Residue replacements in a minibinder against an LprI domain protein

The starting design was a 70-residue minibinder modeled against the target, Lysozyme inhibitor LprI N-terminal domain-containing protein. All structures and binding outcomes were computed from models of the two proteins together, and none was measured.

Target sequence: MTIPKLALATVIGSLFALPTMAAGIDCAKAASTSDHLICADQTLRTRDVIMSNLYAAAVKEDADKIKQRQQRWVKSLQSCTDAACVRQAYDDQIGFLMTTKGGRRVSINLTAENANGNEGDLSIFGPIDGLAAVSLASSFVGPGGVDAGDVNADNVSGVIPLKEGHGKLSADNCSIGFDRLNAQTWRVSQSGACQFANGVTMQGIYRRQ

Starting design: MKLSPTEAFELLSDVMEDVPEGGELENNEDILFIVKGMFGMSDEAYEKLKKKKVVVKKIRAPRPQVQVSN

Co-folded model of the target and the binder:
Amino acid sequence: MTIPKLALATVIGSLFALPTMAAGIDCAKAASTSDHLICADQTLRTRDVIMSNLYAAAVKEDADKIKQRQQRWVKSLQSCTDAACVRQAYDDQIGFLMTTKGGRRVSINLTAENANGNEGDLSIFGPIDGLAAVSLASSFVGPGGVDAGDVNADNVSGVIPLKEGHGKLSADNCSIGFDRLNAQTWRVSQSGACQFANGVTMQGIYRRQ
Amino acid sequence: MKLSPTEAFELLSDVMEDVPEGGELENNEDILFIVKGMFGMSDEAYEKLKKKKVVVKKIRAPRPQVQVSN
Repeated sequence: MTIPKLALATVIGSLFALPTMAAGIDCAKAASTSDHLICADQTLRTRDVIMSNLYAAAVKEDADKIKQRQQRWVKSLQSCTDAACVRQAYDDQIGFLMTTKGGRRVSINLTAENANGNEGDLSIFGPIDGLAAVSLASSFVGPGGVDAGDVNADNVSGVIPLKEGHGKLSADNCSIGFDRLNAQTWRVSQSGACQFANGVTMQGIYRRQ
Repeated sequence: MKLSPTEAFELLSDVMEDVPEGGELENNEDILFIVKGMFGMSDEAYEKLKKKKVVVKKIRAPRPQVQVSN
């Protein structure tokens, strides 16, 4: 008489599979405080459209990671009690989604020329209703060189007004200007105390590849 | 295998999600491997840095808060 072994089922996977697919707000069904804040503010509604487009592209390329990040983001968004919190939550998630394979696929992507020892990437999505998402990532190799570990990198992103190929991203003492020179080329300018990693600048001429 | 700056920051965001903005990262294999790919670091240099407890700074600027002007 053989007693069947009780399977010690360790069911951990279901703790990571919350059924949340926040890919756009339905303002006819706004319920939470954050829903009401978004639906009352056109710039937040536009951010939701930008986020939703980037999410749809990103999730096609990496469903598990992107769904988990989106679910955590929805929870942080729902904890907001004012418009500034909601705006920042959107801009943070949009910045992340722009770095993803799917987000890059639906964005305009440019690389820096003559970045004075820097290598730089610029991504632009939009404009949609006058707002565009921008993402910059740049690197600098110091005098000690790569093999000594003298390496520096930084990134910055935001949602900015972009009118006729002109826009500005401002934070504290840092200003980053964006100017489309032609269909293939953008100028990025940088002024103020941007506090990027040592030797890193976003300034340069960025060209579509 | 060299990573573009954007590709590197996608991977870094996975490792750095819980690290406060402006914080320093302690060197670990995941961070150092991404840095190796980003800058094309030699295998010899990578192995030397991997044996040292090198503090790798979080590579992030303050995120701008954009005000929409009329």

The binder's first helix lay across target helices and strands. Its Glu10, Asp14 and Glu17 faced a basic patch formed by target Lys65, Arg69, Arg72 and Arg104, while its Pro5 and Phe9 rested on the strands. From the second helix, binder Phe39 reached a group of target valines. Each design was made from, and compared with, the best design so far, called the template. All replacements were in the binder.

(1) The predicted consequence of p.Glu10Gln was greatly weakened binding. In the first helix, Glu10 had formed salt bridges with target Lys65 and Arg104 and lain against Thr99 and Thr100. The new design could not be placed reliably on the target. Glutamine has nearly the same shape without the charge, so the charge probably mattered.

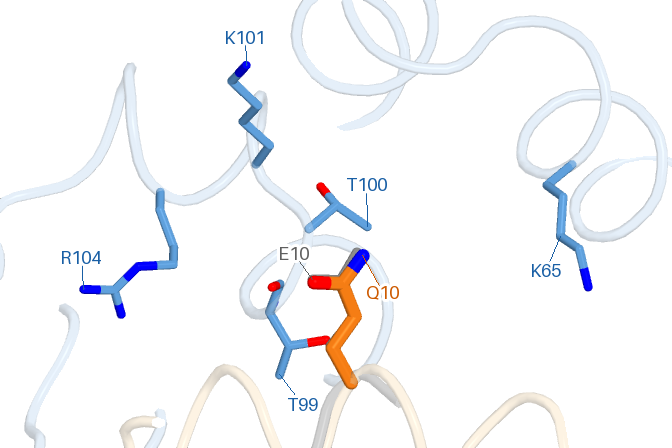
Close-up of p.Glu10Gln with the old side chain in gray, the new one in orange, and target residues, including Lys65 and Arg104, in blue. Each close-up shows one of several predicted models, with close polar atoms joined by dashes; the text counts only contacts that most of the models share.

(2) The modeled complex suggested that p.Phe39Tyr greatly loosened binding relative to the template. Phe39 had nestled among target Ser139, Val141, Val146 and Val151, and no dependable arrangement emerged with tyrosine. The added hydroxyl may have been too polar or too bulky for this largely nonpolar site.

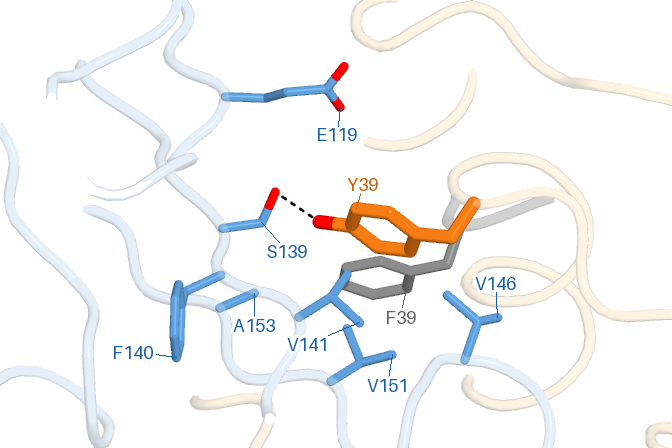
The p.Phe39Tyr replacement with target Ser139, Val141, Val146 and Val151.

(3) Once p.Asp14Glu was in the sequence, predicted affinity was much lower. Asp14, in the first helix, had paired with target Lys65 and Arg69. Glutamate kept the charge and added one methylene, yet the binder's placement became uncertain, leaving no contacts to explain the loss.

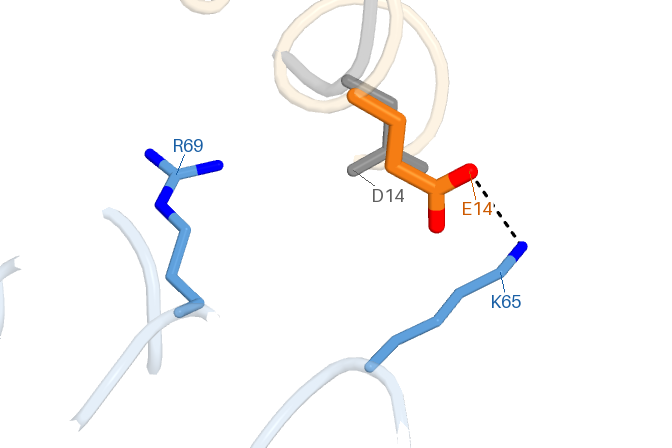
The p.Asp14Glu replacement beside target Lys65 and Arg69.

(4) Combining p.Phe39Pro and p.Ile59Met resulted in far weaker predicted binding. Phe39 had occupied the target's valine site, and Ile59, in the second strand, had touched target Asp154. No reliable complex was obtained. Proline plausibly left the site unfilled and disturbed the second helix, but the two effects could not be separated.

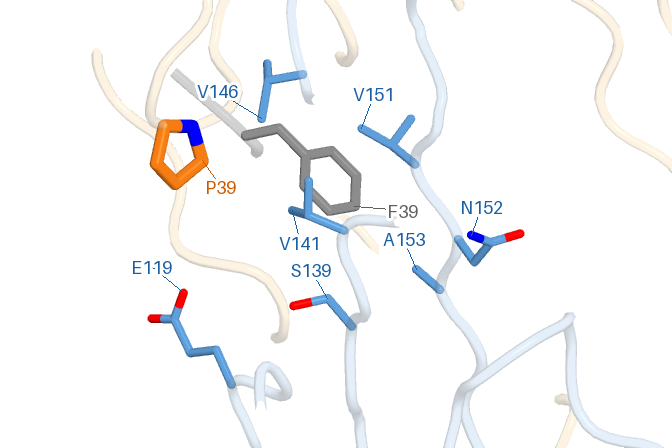
The p.Phe39Pro replacement, laid onto the earlier design's pose, with target Val141, Val146 and Val151.

(5) Modeling suggested that p.Pro5Leu greatly tightened binding. Pro5, at the start of the first helix, had contacted target Glu119, Asp121 and Ala137. Leucine kept Glu119 and Ala137 and added Gly120, Ser138 and Ser139, probably because its longer nonpolar side chain covered more of the strands. The binder also shifted: its Ser4 lost a hydrogen bond to target Asp121, while its Gln65 gained one to target Asp154. This design became the template.

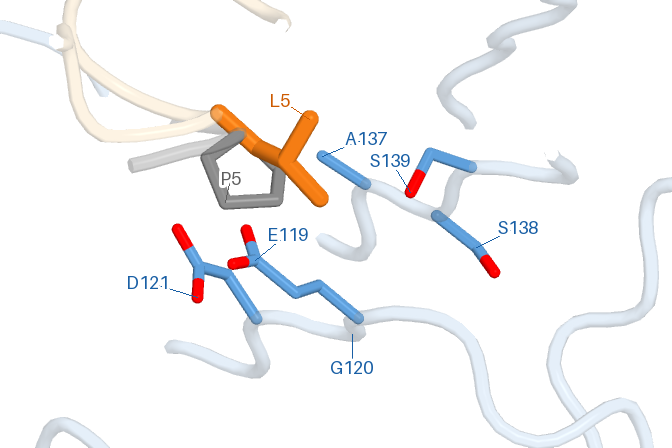
The p.Pro5Leu replacement with target Glu119, Gly120, Ala137, Ser138 and Ser139.

(6) With p.Lys2Arg and p.Gln65Ile in the sequence, computed affinity was much lower. Arg2 retained the N-terminal salt bridge to target Glu119. In the third strand, Gln65 had hydrogen-bonded to target Asp154 and the backbone of Gln195, whereas isoleucine met target Val156, Ser157 and Ala171 in a shifted complex. Losing the glutamine's polar contacts was a plausible cause, although neither replacement was tested alone.

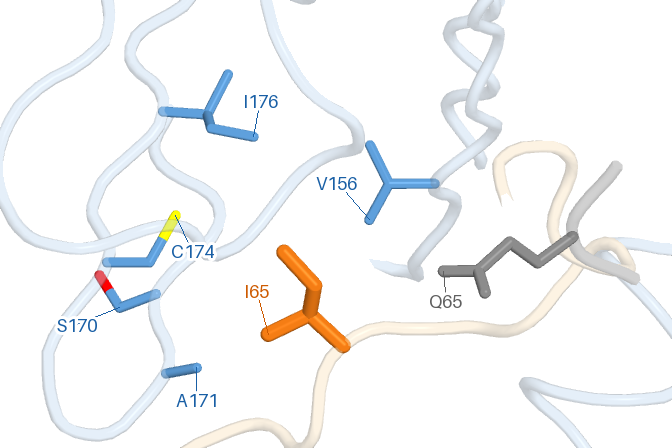
The p.Gln65Ile replacement, with the old binder laid onto the new pose, near target Val156 and Ala171.

(7) The predicted consequence of p.Ala8Ser with p.Arg60Lys was strengthened binding. Position 8, in the first helix, had no stable target contact before or after. Arg60, in the second strand, had grazed target Gln88 and Asp92, and lysine made no lasting contact. Elsewhere, binder Asp18 gained a salt bridge to target Arg72, binder Leu5 reached target Asp121, and the binder's Val68 backbone bonded to target Asn152. The benefit appeared indirect and could not be assigned to either replacement. Both were carried forward.

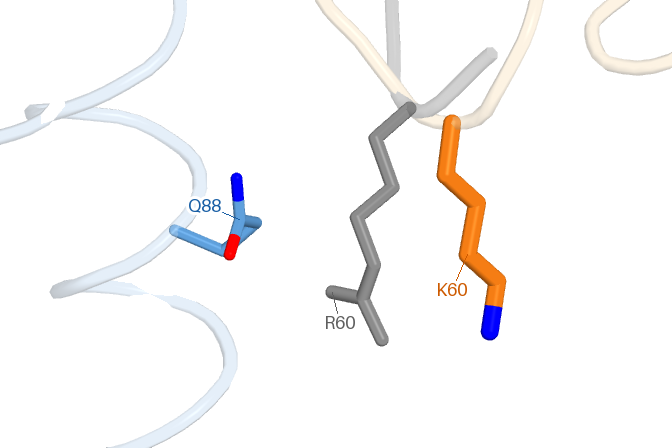
The p.Arg60Lys replacement with target Gln88.

(8) The modeled complex indicated that p.Asp14Pro bound far more loosely than the template. The salt bridges from position 14 to target Lys65 and Arg69 disappeared, as did the one from binder Glu17 to target Arg69. Proline lacks the backbone hydrogen that a helix uses for bonding, so distortion of the first helix may have mattered more than the missing charge.

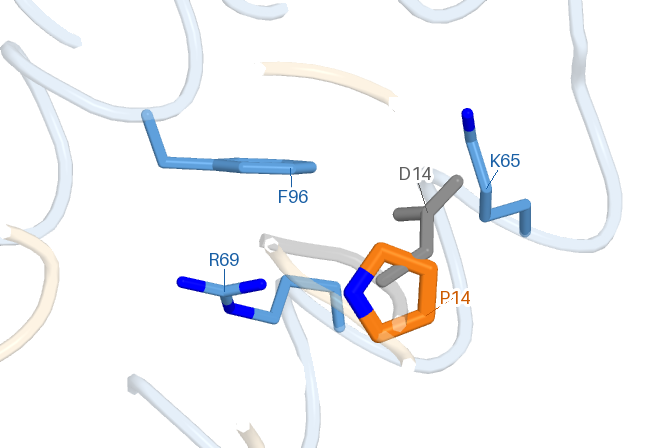
The p.Asp14Pro replacement with target Lys65, Arg69 and Phe96.

(9) Once p.Asp18Lys and p.Ala61Ser were in place, expected affinity was essentially unchanged. Asp18 had paired with target Arg72, and Ala61 had brushed target Gln88 and Asp92. Neither new loop residue engaged the target steadily, which suggested that the Asp18 salt bridge was dispensable. The template was retained.

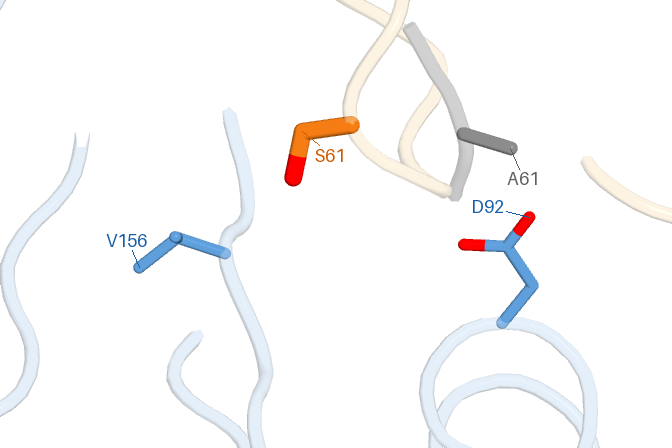
The p.Ala61Ser replacement with target Asp92 and Val156.

(10) The computed effect of p.Phe39Trp was greatly weakened binding. Tryptophan kept target Ser139, Val146 and Val151 but traded Val141 for Asn152 and Ala153. Farther away, binder Glu17 and Asp18 each lost a contact with target Arg72. The larger ring probably fitted the valine site poorly, despite reaching new neighbors.

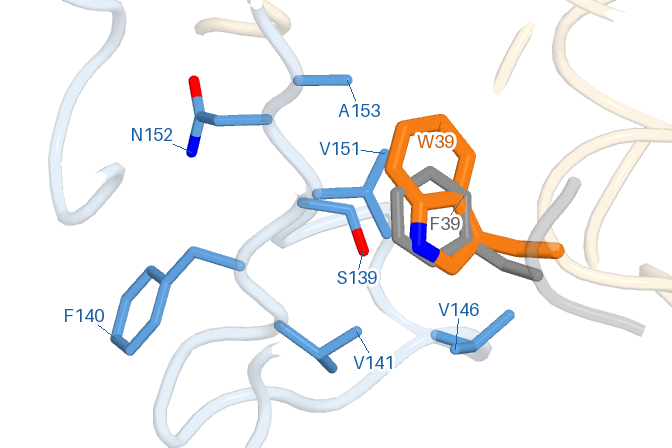
The p.Phe39Trp replacement with target Val141, Val146, Val151, Asn152 and Ala153.

(11) The model suggested that p.Ser42Asp did not appreciably change binding. Ser42, in the loop after the second helix, had only skimmed target Asp147. Aspartate brought a like charge close to that residue, a repulsion perhaps softened by solvent or loop movement. It was not carried forward.

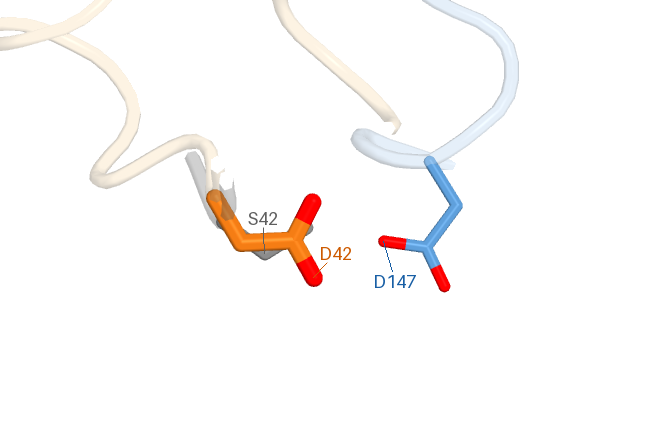
The p.Ser42Asp replacement beside target Asp147.

(12) With p.Thr6Tyr in the sequence, predicted affinity was lower. In the first helix, Thr6 had hydrogen-bonded to target Asp121 through both side chain and backbone while resting against Thr99 and Arg104. Tyrosine kept only the Arg104 contact, and binder Glu10 lost its salt bridge to that residue. The position appeared to suit a small hydroxyl side chain better than a long aromatic one.

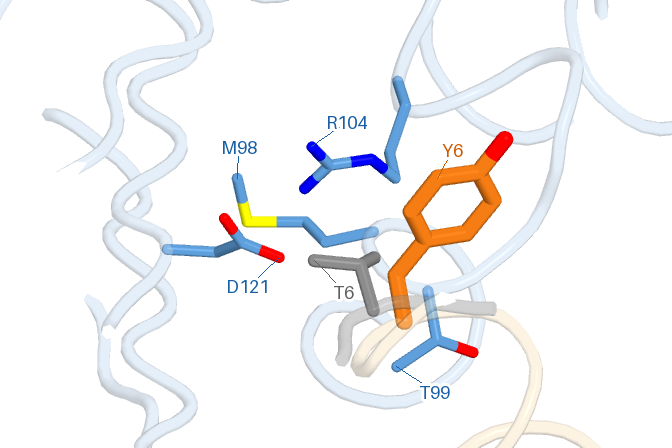
The p.Thr6Tyr replacement with target Thr99, Arg104 and Asp121.

(13) The predicted consequence of p.Tyr46Phe with p.Ala61Asn was preserved binding. Position 46, in the third helix, made no lasting target contact with either ring. Asn61, like alanine, only grazed target Gln88 and Asp92. Both positions seemed peripheral, and the template stayed as it was.

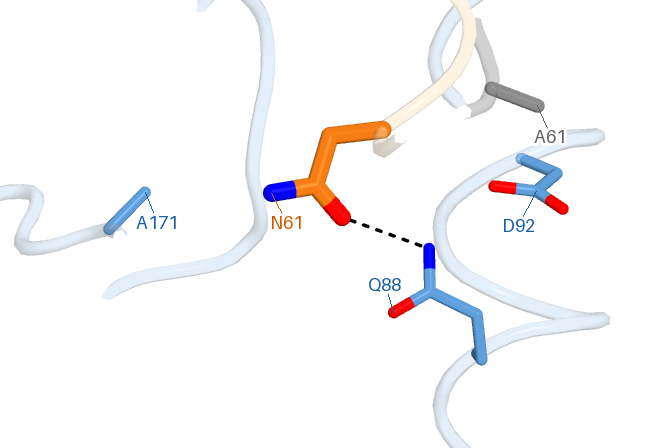
The p.Ala61Asn replacement with target Gln88 and Asp92.

(14) The modeled complex suggested that p.Pro64Tyr greatly tightened binding. Pro64, in the third strand, had made only glancing contact with target Asp154 and Asn155, whereas the Tyr64 backbone hydrogen-bonded to Asn155. Binder Lys60 gained a salt bridge to target Asp92, and binder Pro62 settled against target Gly95 and Phe96, although binder Ser13 lost a hydrogen bond to target Arg69. Removing proline frees a backbone amide, so the gain may have owed more to the main chain than to the ring. This design became the template.

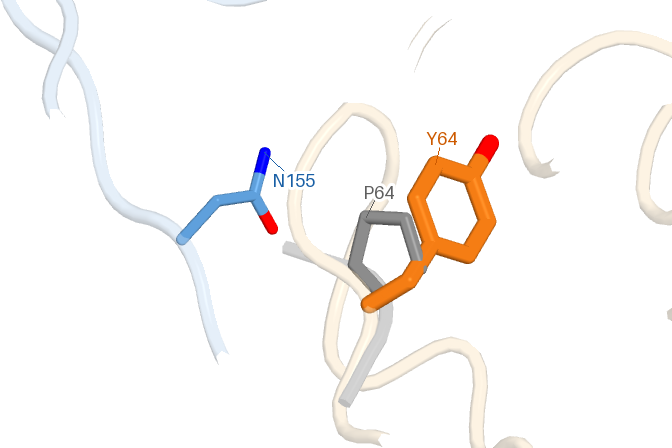
The p.Pro64Tyr replacement beside target Asn155.

(15) Once p.Gln67Asn was introduced, computed affinity was about the same. Gln67, in the third strand, had rested on target Ala197, and the shorter asparagine lightly touched Asn152, Ala197 and Asn198. The original contact apparently contributed little, and the replacement was not kept.

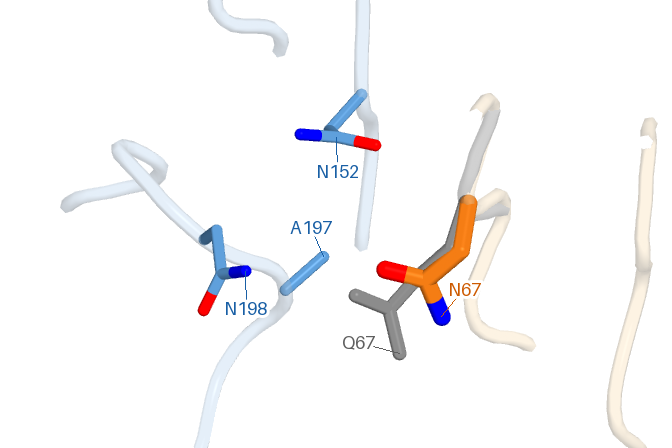
The p.Gln67Asn replacement with target Asn152, Ala197 and Asn198.

(16) The modeled result of p.Phe39Met was preserved binding. Methionine held target Ser139, Val146 and Val151 and lost Val141. Tryptophan had lost Val141 too, on an earlier template, so that contact alone was unlikely to be decisive. A flexible nonpolar side chain of moderate size seemed able to stand in for the ring. The template kept Phe39.

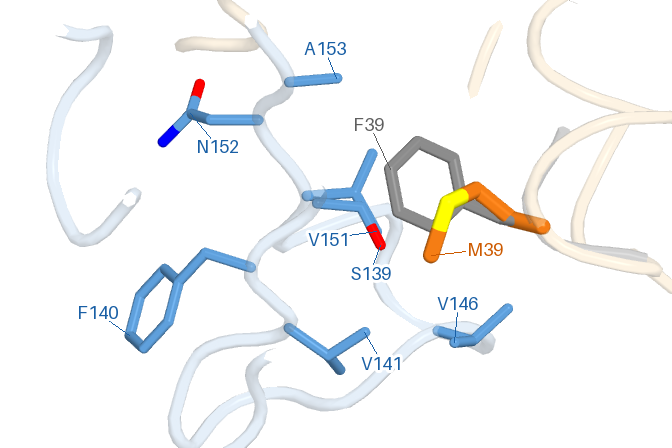
The p.Phe39Met replacement with target Ser139, Val141, Val146 and Val151.

(17) With p.Asp14Leu in the sequence, predicted affinity was essentially unchanged. The salt bridges to target Lys65 and Arg69 gave way to faint contacts. Binder Glu10 also lost its bridge to target Lys65, while the binder's Ser13 backbone gained a hydrogen bond to target Arg69. Charge at position 14 thus appeared unnecessary on this template, consistent with proline having acted through the helix backbone. The glutamate result, obtained on the starting design, remained unexplained. Leucine was not adopted.

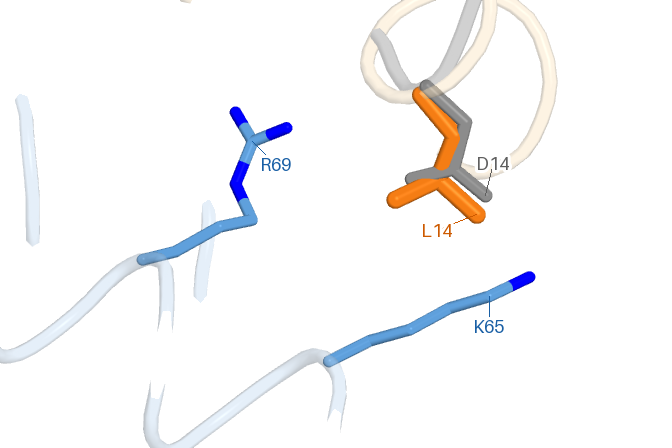
The p.Asp14Leu replacement beside target Lys65 and Arg69.

Design 14 was the best overall, carrying p.Pro5Leu, p.Ala8Ser, p.Arg60Lys and p.Pro64Tyr. Its interface was modeled with confidence, and its predicted binding was far stronger than that of the starting design.

Final design: MKLSLTESFELLSDVMEDVPEGGELENNEDILFIVKGMFGMSDEAYEKLKKKKVVVKKIKAPRYQVQVSN

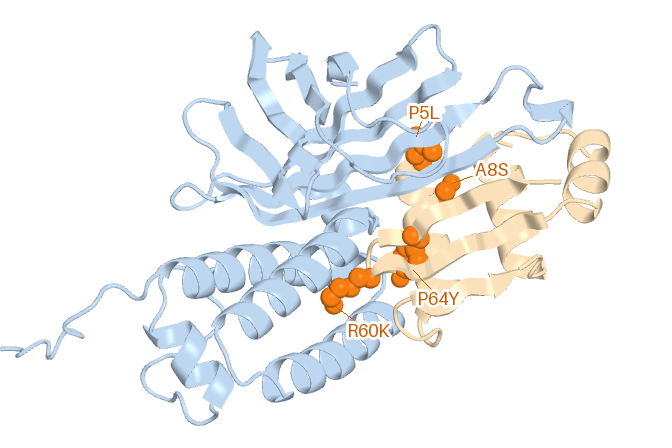
The whole final complex, with the target in pale blue, the binder in pale orange, and side chains that differ from the start as orange spheres.

The predictions favored a binder that closely engaged the target's strands. This meant leucine at binder position 5, spanning target Glu119 to Asp121 and Ala137 to Ser139, and a small hydrogen-bonding residue at position 6 facing target Asp121. It also meant a third strand able to bond through its backbone along target Asn152 to Asn155, with tyrosine in place of proline at binder position 64 and probably glutamine at 65. An acidic residue was favored at binder position 10, toward target Arg104 and Lys65, and a medium-sized nonpolar one, phenylalanine or methionine, at position 39 against the target's valines. Binder Phe9 and Glu17 also lay in the interface but were never varied.

The replacements tried at binder positions 18, 42, 46, 61 and 67 made little predicted difference. The models disfavored tyrosine at 6, loss of charge at 10, and tyrosine or tryptophan at 39. They also disfavored proline and glutamate at 14, although leucine was tolerated there on the final template.